Editing an antibody against a gammaproteobacterial SET domain-containing protein

The surface covered by this antibody is rich in acidic side chains. Loops bearing aspartate and glutamate lie beside strands that offer tyrosine, tryptophan, leucine and valine. The target is a SET domain-containing protein from Gammaproteobacteria, and the binder is an antibody Fv, made of a heavy-chain and a light-chain variable domain. All structures and outcomes here were predicted by computer, and none was measured.

Target sequence: MSEHYLRDDLVEVRNSEVHGRGLFASRDIARNTELGQCKVKPAKGSGPYVLWLDDEGEERYRVLCDLRFINHNKRANVAYYDDLTVVALKKIKAGDELFHDYGEEWT

Starting design: VH: QVQLVQSGAEVKKPGASVKVSCKASGYTISSYLIHWVRQAPGQGLEWMGRIFLSLDTIKYAPRLQDRVTMTRDTSTSTVYMELSSLRSEDTAVYYCARSNKVDMDYWGQGTTVTVSS VL: DVVMTQSPLSLPVTLGQPASISCKSSQSLRGRRASRRFNWFQQRPGQSPRRLIYEVSNRDSGVPDRFSGSGSGTDFTLKISRVEAEDVGVYYCMQGFRARSTFGQGTRLEIK

Computed backbone of the complex, before any changes:
């Protein structure tokens, strides 16, 4: 059973104006498309690429695959879920950057 | 179709252990969590814990953590809940329920465990 | 742990009339990127629980539109606009915001 995967037929890493690098759609992505499941390892603290699975951060994971390059934007088009998958919230056109709303505490 | 099929009813004596199985069928099992919830006769639902199948990580309700063990066998798509040092107040229906992107969208049929002398 | 307190615990309703169930959490439940949040379950007599509402306000497939959920922070509400005989059962709220989920005590809905 695969613990992680990435739809690298649908997304790729490119330069982003905001954060250096970002994850971009390489072709049109339909709403509700699952883009992958994060490769992770447990984390105890904060730091780059750390996801919280609960709203108090009791369960934390560092993302090790390219899904870590999804940058913050309040107008999000993807979400991370508790099963560590990333899913398109709406249609994403080829060339568009993927954004997730990490919330106010992210910055 | 997603189904959660649980093992059959159990009758146990105080001090014994019980191990309930929950077999998942359907699509990818590594993508979701399995919760265990119990309900004593005439009472409400009590969350016991959950196991994240892909990472084999577990959270237990603090009240039960000394007596409950959750395990999995990914080759058979089955999770197990074992409760030890049984008491009469552990008499309940035990449910498994899955979460993936949303909470507890599918529930098992329940397993009745009766603890009596 | 977060305590979820439902009111009322017993809810007799005249057929065809509205019903409202309150669920209050002991701590503020703040939204995150994860979808596991606030849920309502129905348990009809003799059956396993069934999810009615997920993510505060989304009806599950097959749930009639007379059911609606709302709320944020500490205060959440399930409403039934017109109670039908098939609605008899016990209703539970549940939070999935924390690492450990917790249920409310349940509200028993009966036709009077």
């Amino acid at each position: 059973m695969s613990e992680h995967y990435l739809r690298d037929d649908l997304v790729e890493v490119r330069n982003s104006e905001v954060h250096g690098r970002g994850l971009f759609a390489s072709r049109d992505i339909a709403r509700n498309t699952e883009l992958g499941q994060c490769k992770v390892k447990p984390a105890k603290g904060s730091g780059p690429y750390v996801l919280w699975l609960d709203d108090e951060g009791e369960e934390r994971y560092r993302v090790l695959c390219d899904l870590r390059f999804i940058n913050h934007n309040k107008r999000a088009n993807v979400a991370y879920y508790d099963d560590l998958t990333v899913v398109a919230l709406k249609k994403i056109k080829a060339g568009d950057e993927l954004f997730h709303d990490y919330g106010e505490e992210w910055t | 179709q997603v189904q959660l099929v649980q093992s059959g009813a159990e009758v146990k004596k105080p001090g014994a252990s019980v191990k309930v199985s929950c077999k998942a069928s359907g699509y990818t099992i590594s993508s979701y969590l399995i919760h265990w919830v119990r309900q004593a006769p005439g009472q409400g639902l009590e969350w016991m814990g959950r196991i994240f199948l892909s990472l084999d990580t577990i959270k237990y309700a603090p009240r039960l953590q000394d007596r409950v063990t959750m395990t999995r066998d990914t080759s058979t798509s089955t999770v197990y809940m074992e409760l030890s040092s049984l008491r009469s107040e552990d008499t309940a229906v035990y449910y498994c329920a899955r979460s993936n992107k949303v909470d507890m969208d599918y529930w098992g049929q329940g397993t009745t465990v009766t603890v009596s002398s | 742990d977060v305590v979820m307190t439902q009111s009322p615990l017993s809810l007799p309703v005249t057929l065809g009339q509205p019903a409202s169930i309150s669920c209050k959490s002991s701590q503020s439940l703040r939204g995150r990127r994860a979808s596991r949040r606030f849920n309502w379950f129905q348990q009809r007599p003799g059956q396993s629980p069934r999810r009615l509402i997920y993510e505060v306000s989304n009806r599950d497939s097959g749930v009639p539109d007379r059911f609606s959920g709302s709320g944020s922070g500490t205060d959440f509400t399930l409403k039934i606009s017109r109670v039908e005989a098939e609605d008899v059962g016990v209703y539970y709220c549940m939070q999935g915001f924390r690492a450990r989920s917790t249920f409310g005590q349940g509200t028993r809905l009966e036709i009077k």

Residues are numbered sequentially along each chain, without an antibody numbering scheme. In the starting model, heavy-chain Phe52 and Leu55, in the CDR-H2 loop, covered a patch that included target Val40, Leu53, Tyr61 and Leu84. Arginines and lysines from both chains met the target's acidic groups. Each variant was made from, and compared with, the best design so far, called the reference, which was initially the starting design.

1. Heavy-chain Ser54Tyr/Lys101Gly sent computed binding sharply down. In the reference, Ser54 in CDR-H2 only grazed target Glu3 and Gln37. Lys101 in CDR-H3 formed salt bridges with target Glu34 and Asp83, hydrogen-bonded to Thr85 and lay against Tyr81 and Val87. Glycine supplies neither the charge nor the hydrocarbon stem for these contacts, making it the likelier culprit, but the variant could not be placed reliably on the target and the edits were not separated.

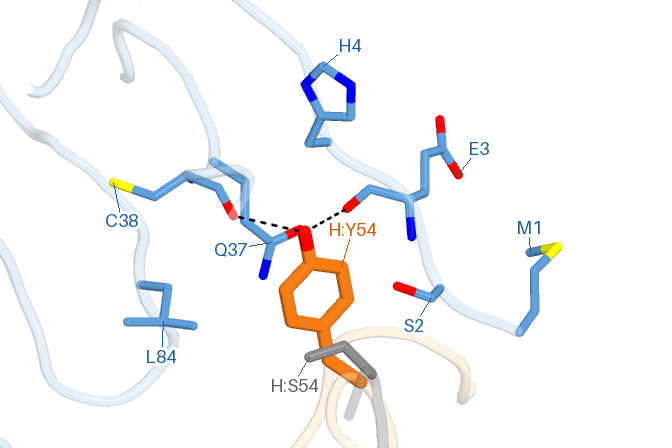
Heavy-chain Ser54Tyr is shown near target Glu3, His4, Gln37, Cys38 and Leu84, with the old side chain gray, the new one orange and target residues blue. In every panel, a dashed line is a polar contact in that particular model; the description keeps to bonds found in a majority of the models.

2. With heavy-chain Val102Asn and light-chain Gly31Ser, computed binding went down a long way. Neither original residue had a consistent partner. The new asparagine in CDR-H3 rested on target Tyr81, and the serine in CDR-L1 brushed target Asp55. However, heavy-chain Lys101 gave up its salt bridge to target Asp83 and its hydrogen bond to Thr85, gaining a backbone hydrogen bond to Asp83. The added contacts may have come at the cost of disturbing this lysine.

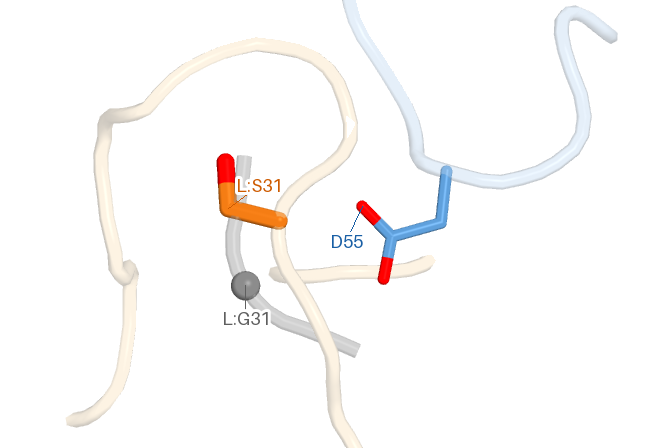
Light-chain Gly31Ser is shown beside target Asp55.

3. Pairing heavy-chain Lys101Gly with light-chain Phe97Leu brought computed binding down steeply. Phe97 in CDR-L3 had shared a main-chain hydrogen bond with target Asp55, which leucine could in principle also make. No dependable arrangement of the complex emerged, so the new contacts were unknown. The glycine edit shared with variant 1 again suggested that the lysine's side chain mattered.

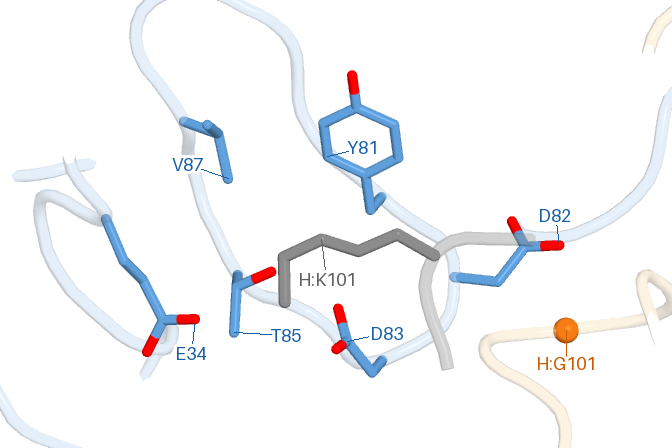
Heavy-chain Lys101Gly is shown with the variant laid onto the earlier design's pose, among target Glu34, Tyr81, Asp83, Thr85 and Val87.

4. For heavy-chain Val102Asn with light-chain Phe97Leu, computed binding went far down. The antibody shifted, leaving the asparagine in faint contact with target Tyr81 and the leucine without the main-chain bond to target Asp55. Heavy-chain Arg50 gained a salt bridge to target Asp82, but heavy-chain Lys101 lost those to Glu34 and Asp83. Both variants containing Val102Asn thus disturbed the adjacent lysine, hinting that valine helped to position the loop.

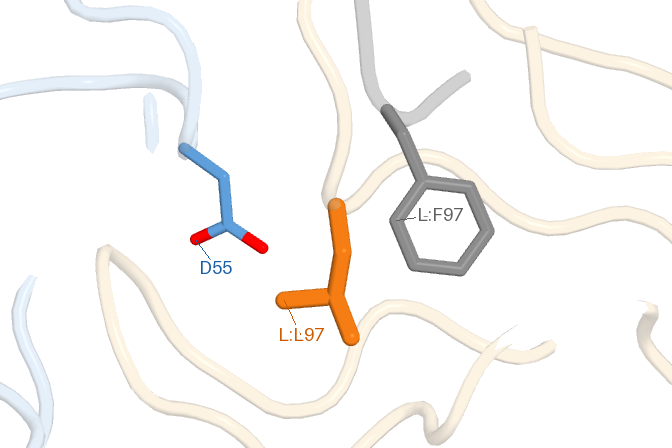
Light-chain Phe97Leu is shown next to target Asp55.

5. Light-chain Ala99Ser/Ser101His drove computed binding down heavily. Ala99 in CDR-L3 had fitted against target Asp54 and Glu58, whereas its replacement hydrogen-bonded to Glu58. Light-chain position 101 had no lasting target contact before or after. Elsewhere, heavy-chain Lys59 lost its salt bridge to the same Glu58. The new hydroxyl may have competed for that carboxylate, although an indirect effect of the histidine was also possible.

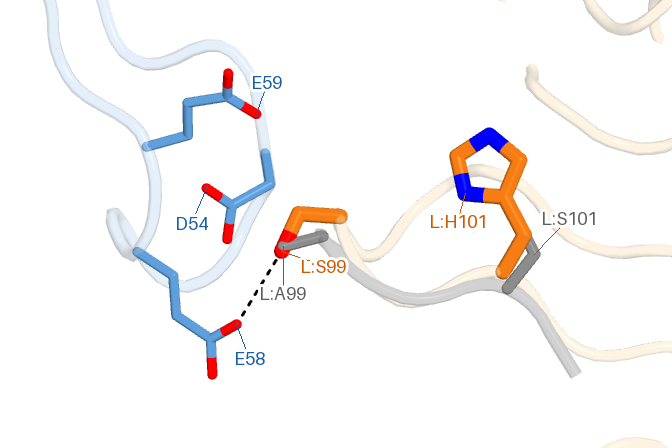
Light-chain Ala99Ser/Ser101His is shown with target Asp54, Glu58 and Glu59.

6. After heavy-chain Asn100Leu and light-chain Leu29Phe, computed binding went down. Asn100 in CDR-H3 had lightly touched target Asp82 and Asp83, and leucine made no regular contact. Light-chain position 29 skimmed target Asp55 with either side chain. The antibody moved, and heavy-chain Lys101 lost its links to target Asp83 and Thr85. The extra hydrophobic bulk apparently found little to cover beside these acidic loops.

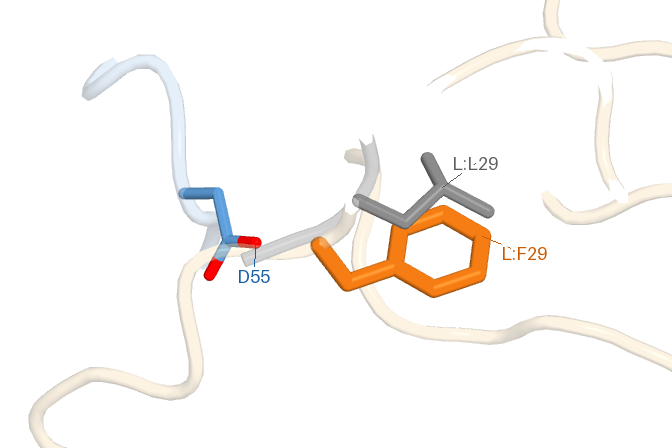
Light-chain Leu29Phe is shown near target Asp55.

7. Heavy-chain Arg50His together with light-chain Arg98Tyr took computed binding down by a large margin. Arg50 had formed a salt bridge with target Glu59, and Arg98 had paired with target Asp55 and Glu56. Histidine is shorter and mostly neutral, and tyrosine is uncharged, so weaker attraction to this acidic loop was a plausible cause. The modelled placement was too uncertain to show what either replacement did.

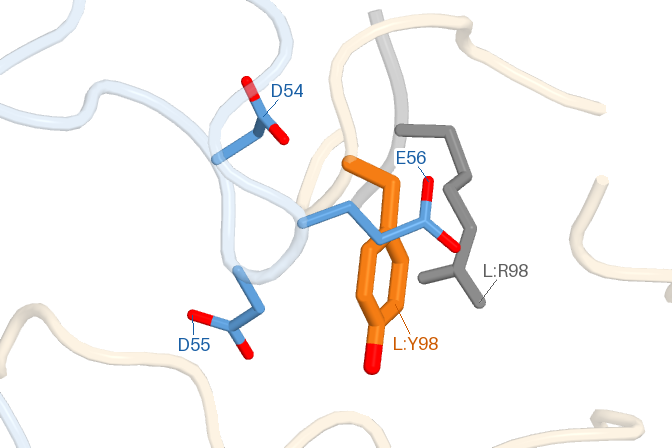
Light-chain Arg98Tyr is shown with target Asp54, Asp55 and Glu56.

8. With heavy-chain Ser54Tyr/Leu55Val, computed binding went up. Where serine had scarcely reached the target, tyrosine lay against His4, Gln37, Cys38 and Leu84 and hydrogen-bonded to the Cys38 backbone. The smaller valine kept leucine's contact with target Tyr61 but not those with Val40 and Leu84. An aromatic ring with a polar tip seemed to suit this mixture of nonpolar surface and exposed backbone, and valine may have made room for it. The result also strengthened the suspicion that Lys101Gly had caused the drop in variant 1. Both edits were carried forward in the new reference.

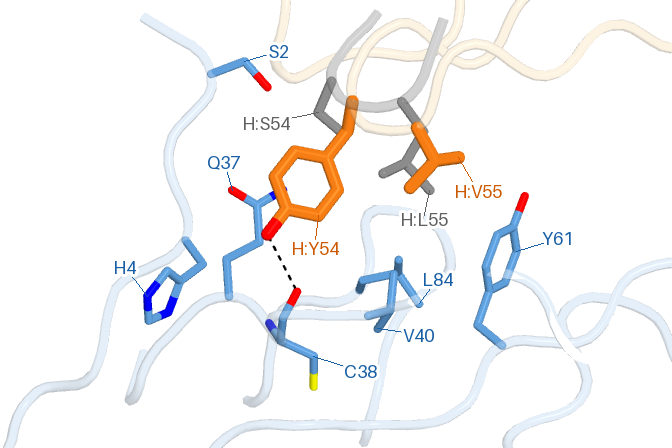
Heavy-chain Ser54Tyr/Leu55Val is shown among target His4, Gln37, Cys38, Val40, Tyr61 and Leu84.

9. Heavy-chain Lys101Gly with light-chain Asn58Arg pushed computed binding far down. Asn58 in CDR-L2 had no persistent target contact, while Lys101 still bridged target Glu34 and Asp83. Once more, the variant had no trustworthy placement. Glycine had now given the same result with three different companion edits, strongly suggesting that the lysine was an anchor even when heavy-chain Tyr54 was present.

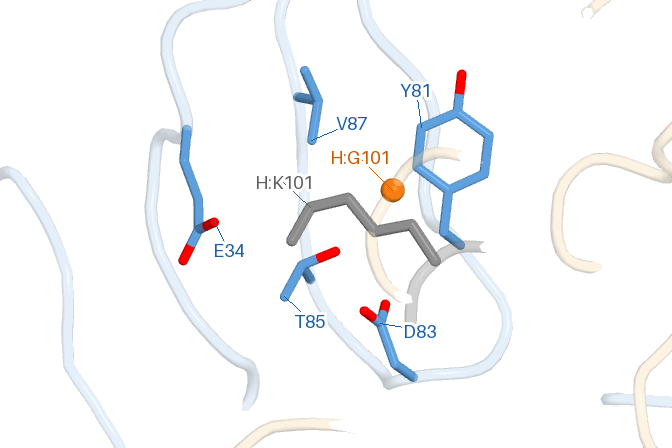
Heavy-chain Lys101Gly is shown with target Glu34, Tyr81, Asp83, Thr85 and Val87.

10. When heavy-chain Ser30Thr was combined with light-chain Arg32Ser, computed binding went down sharply. Ser30 in CDR-H1 had hydrogen-bonded to the backbone of target Ser2, and threonine did not keep that contact. In this reference, Arg32 in CDR-L1 leaned on target Trp52 and paired with Glu105, whereas the short serine only grazed Asp55, Asp101 and Tyr102. The salt bridge from light-chain Arg33 to target Asp82 also disappeared. Either edit could have contributed.

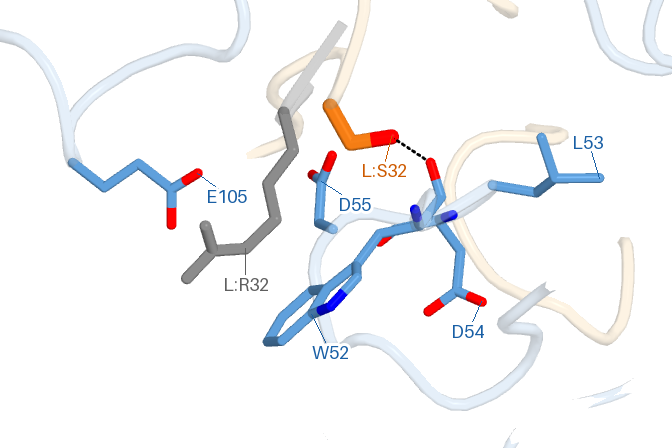
Light-chain Arg32Ser is shown near target Trp52, Leu53, Asp54, Asp55 and Glu105.

11. Light-chain Leu29Asp/Arg33Tyr brought computed binding down greatly. Position 33 exchanged a salt bridge to target Asp82 for packing against Leu53 and a hydrogen bond to its backbone. The aspartate at position 29 lost leucine's slight contact with target Asp55, and heavy-chain Lys101 lost its salt bridge to Asp83. Together the edits made CDR-L1 less positive, which probably suited this acidic surface poorly.

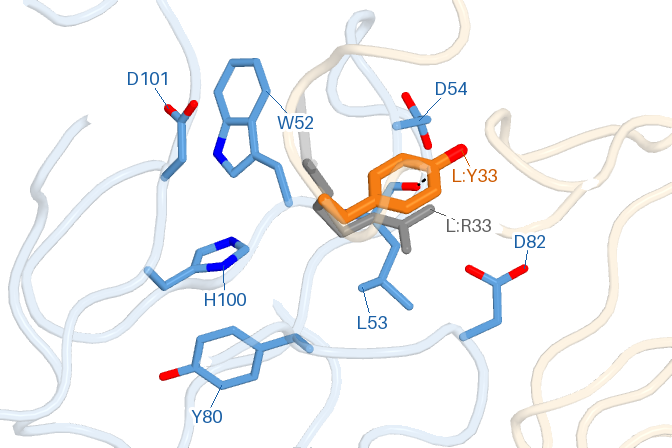
Light-chain Arg33Tyr is shown among target Trp52, Leu53, Tyr80, Asp82 and His100.

12. With light-chain Arg32Thr/Phe97Tyr, computed binding went down. Threonine made a backbone hydrogen bond to target Asp55 but lacked arginine's contacts with Trp52 and Glu105. Tyrosine preserved the main-chain bond from position 97 to target Asp55 and added packing there. Since the aromatic position kept its role, losing the arginine's charge and reach was the more likely explanation.

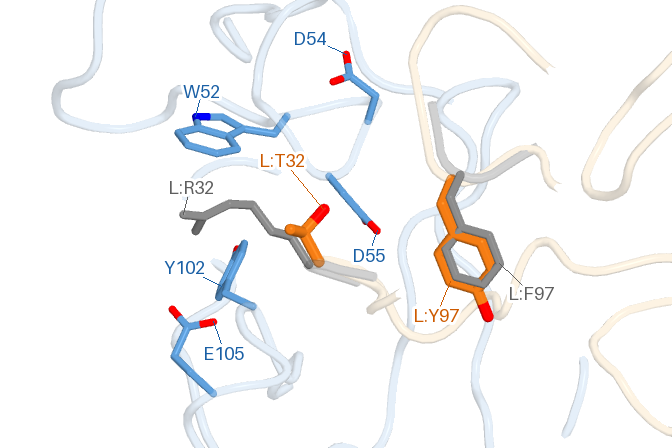
Light-chain Arg32Thr/Phe97Tyr is shown with target Trp52, Asp54, Asp55, Tyr102 and Glu105.

13. Heavy-chain Ser31Arg/Leu33Gln moved computed binding up. Ser31 in CDR-H1 had made only glancing contacts. Arginine reached the backbone of target Glu3, lay against Tyr5 and hydrogen-bonded to Gln37. Glutamine gave up leucine's packing on target Asp83 and just brushed Asp82. Nearby, heavy-chain Leu53 gained a backbone hydrogen bond to target Ser2, and heavy-chain Tyr54 added contacts with Met1 and the Gln37 backbone. A closer fit around the target's amino terminus probably explained the gain, although neither edit was tested alone. Both were retained, and this variant became the reference.

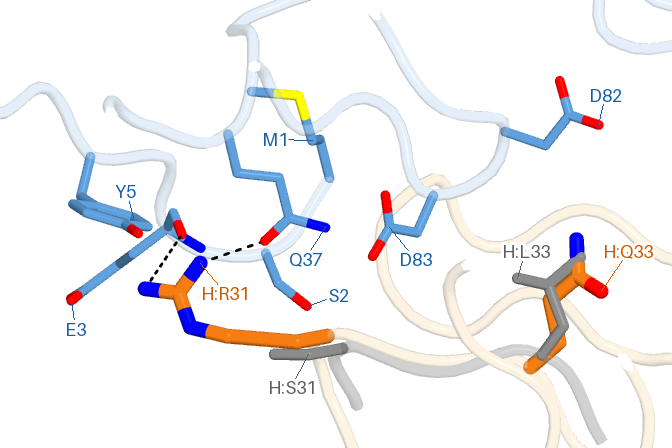
Heavy-chain Ser31Arg/Leu33Gln is shown near target Ser2, Glu3, Tyr5, Gln37, Asp82 and Asp83.

14. Heavy-chain Asn100Lys plus light-chain Phe97Leu took computed binding down. The new lysine merely skirted target Glu34 and Asp83, while the adjacent heavy-chain Lys101 lost its salt bridge to Glu34. Leucine kept the main-chain bond to target Asp55 this time, but not the packing that phenylalanine provided in this reference. A second lysine may have interfered with one that was already well placed.

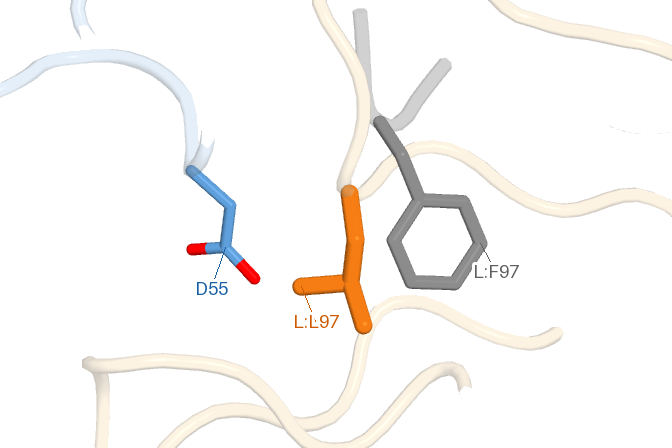
Light-chain Phe97Leu is shown beside target Asp55.

15. Following light-chain Arg32His/Arg98Asn, computed binding went down steeply. In this reference, Arg32 paired with target Asp82, bonded to the Leu53 backbone and lay along Asp54 and Asp55. Histidine made only marginal contact with target His100 and Glu105. At position 98, asparagine touched target Asp54 and bonded to the Asp55 backbone, but the salt bridges to Asp55 and Glu56 were gone. Largely neutral polar groups appeared to be poor substitutes for these arginines.

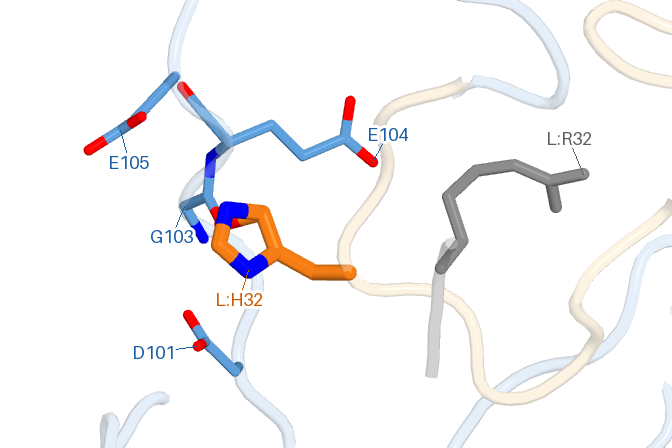
Light-chain Arg32His is shown with the old binder laid onto the new pose, near target Asp101, Gly103, Glu104 and Glu105.

The best design overall was variant 13, which carried heavy-chain Ser31Arg/Leu33Gln/Ser54Tyr/Leu55Val and an unchanged light chain. Its computed binding was far above that of the starting design, and its interface was predicted with confidence.

Final design: VH: QVQLVQSGAEVKKPGASVKVSCKASGYTISRYQIHWVRQAPGQGLEWMGRIFLYVDTIKYAPRLQDRVTMTRDTSTSTVYMELSSLRSEDTAVYYCARSNKVDMDYWGQGTTVTVSS VL: DVVMTQSPLSLPVTLGQPASISCKSSQSLRGRRASRRFNWFQQRPGQSPRRLIYEVSNRDSGVPDRFSGSGSGTDFTLKISRVEAEDVGVYYCMQGFRARSTFGQGTRLEIK

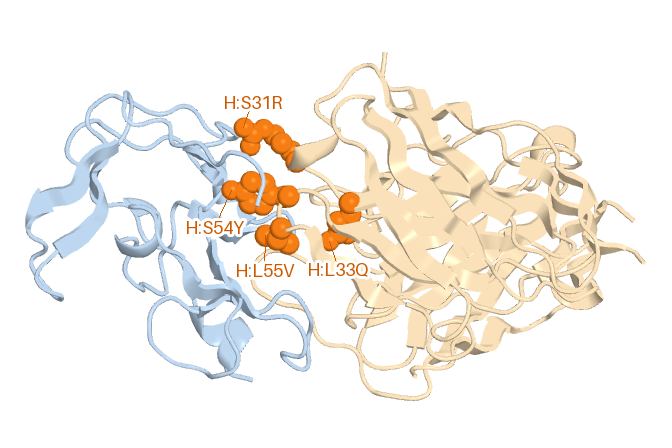
The whole final complex is shown with the target pale blue, the binder pale orange and the side chains that differ from the start as orange spheres.

Against this target, the predictions favored long, positive side chains facing the acidic loops. Heavy-chain Lys101, between target Glu34 and Asp83, had the strongest support. Heavy-chain Arg50 and Lys59 and light-chain Arg98 and Arg100 met the target loop from Asp55 to Glu59, while light-chain Arg32, Arg33 and Arg37 gathered at target Asp82. The partners of light-chain Arg32 changed between references, so its charge and length were a safer lesson than any exact pairing.

The predictions also favored aromatic packing in CDR-H2, with heavy-chain Phe52 on target Leu53 and Leu84, and heavy-chain Tyr54, beside a compact Val55, against target His4, Gln37 and Cys38. Both gains included replacing a lightly engaged serine, at heavy-chain position 31 or 54, with a larger residue able to pack and hydrogen-bond near the target's amino terminus. Because edits always came in pairs, individual contributions remained inferences. With that caution, the predictions argued against removing the interface's positive charges, altering the neighbors of heavy-chain Lys101, or accepting a new neutral contact at the expense of an established salt bridge.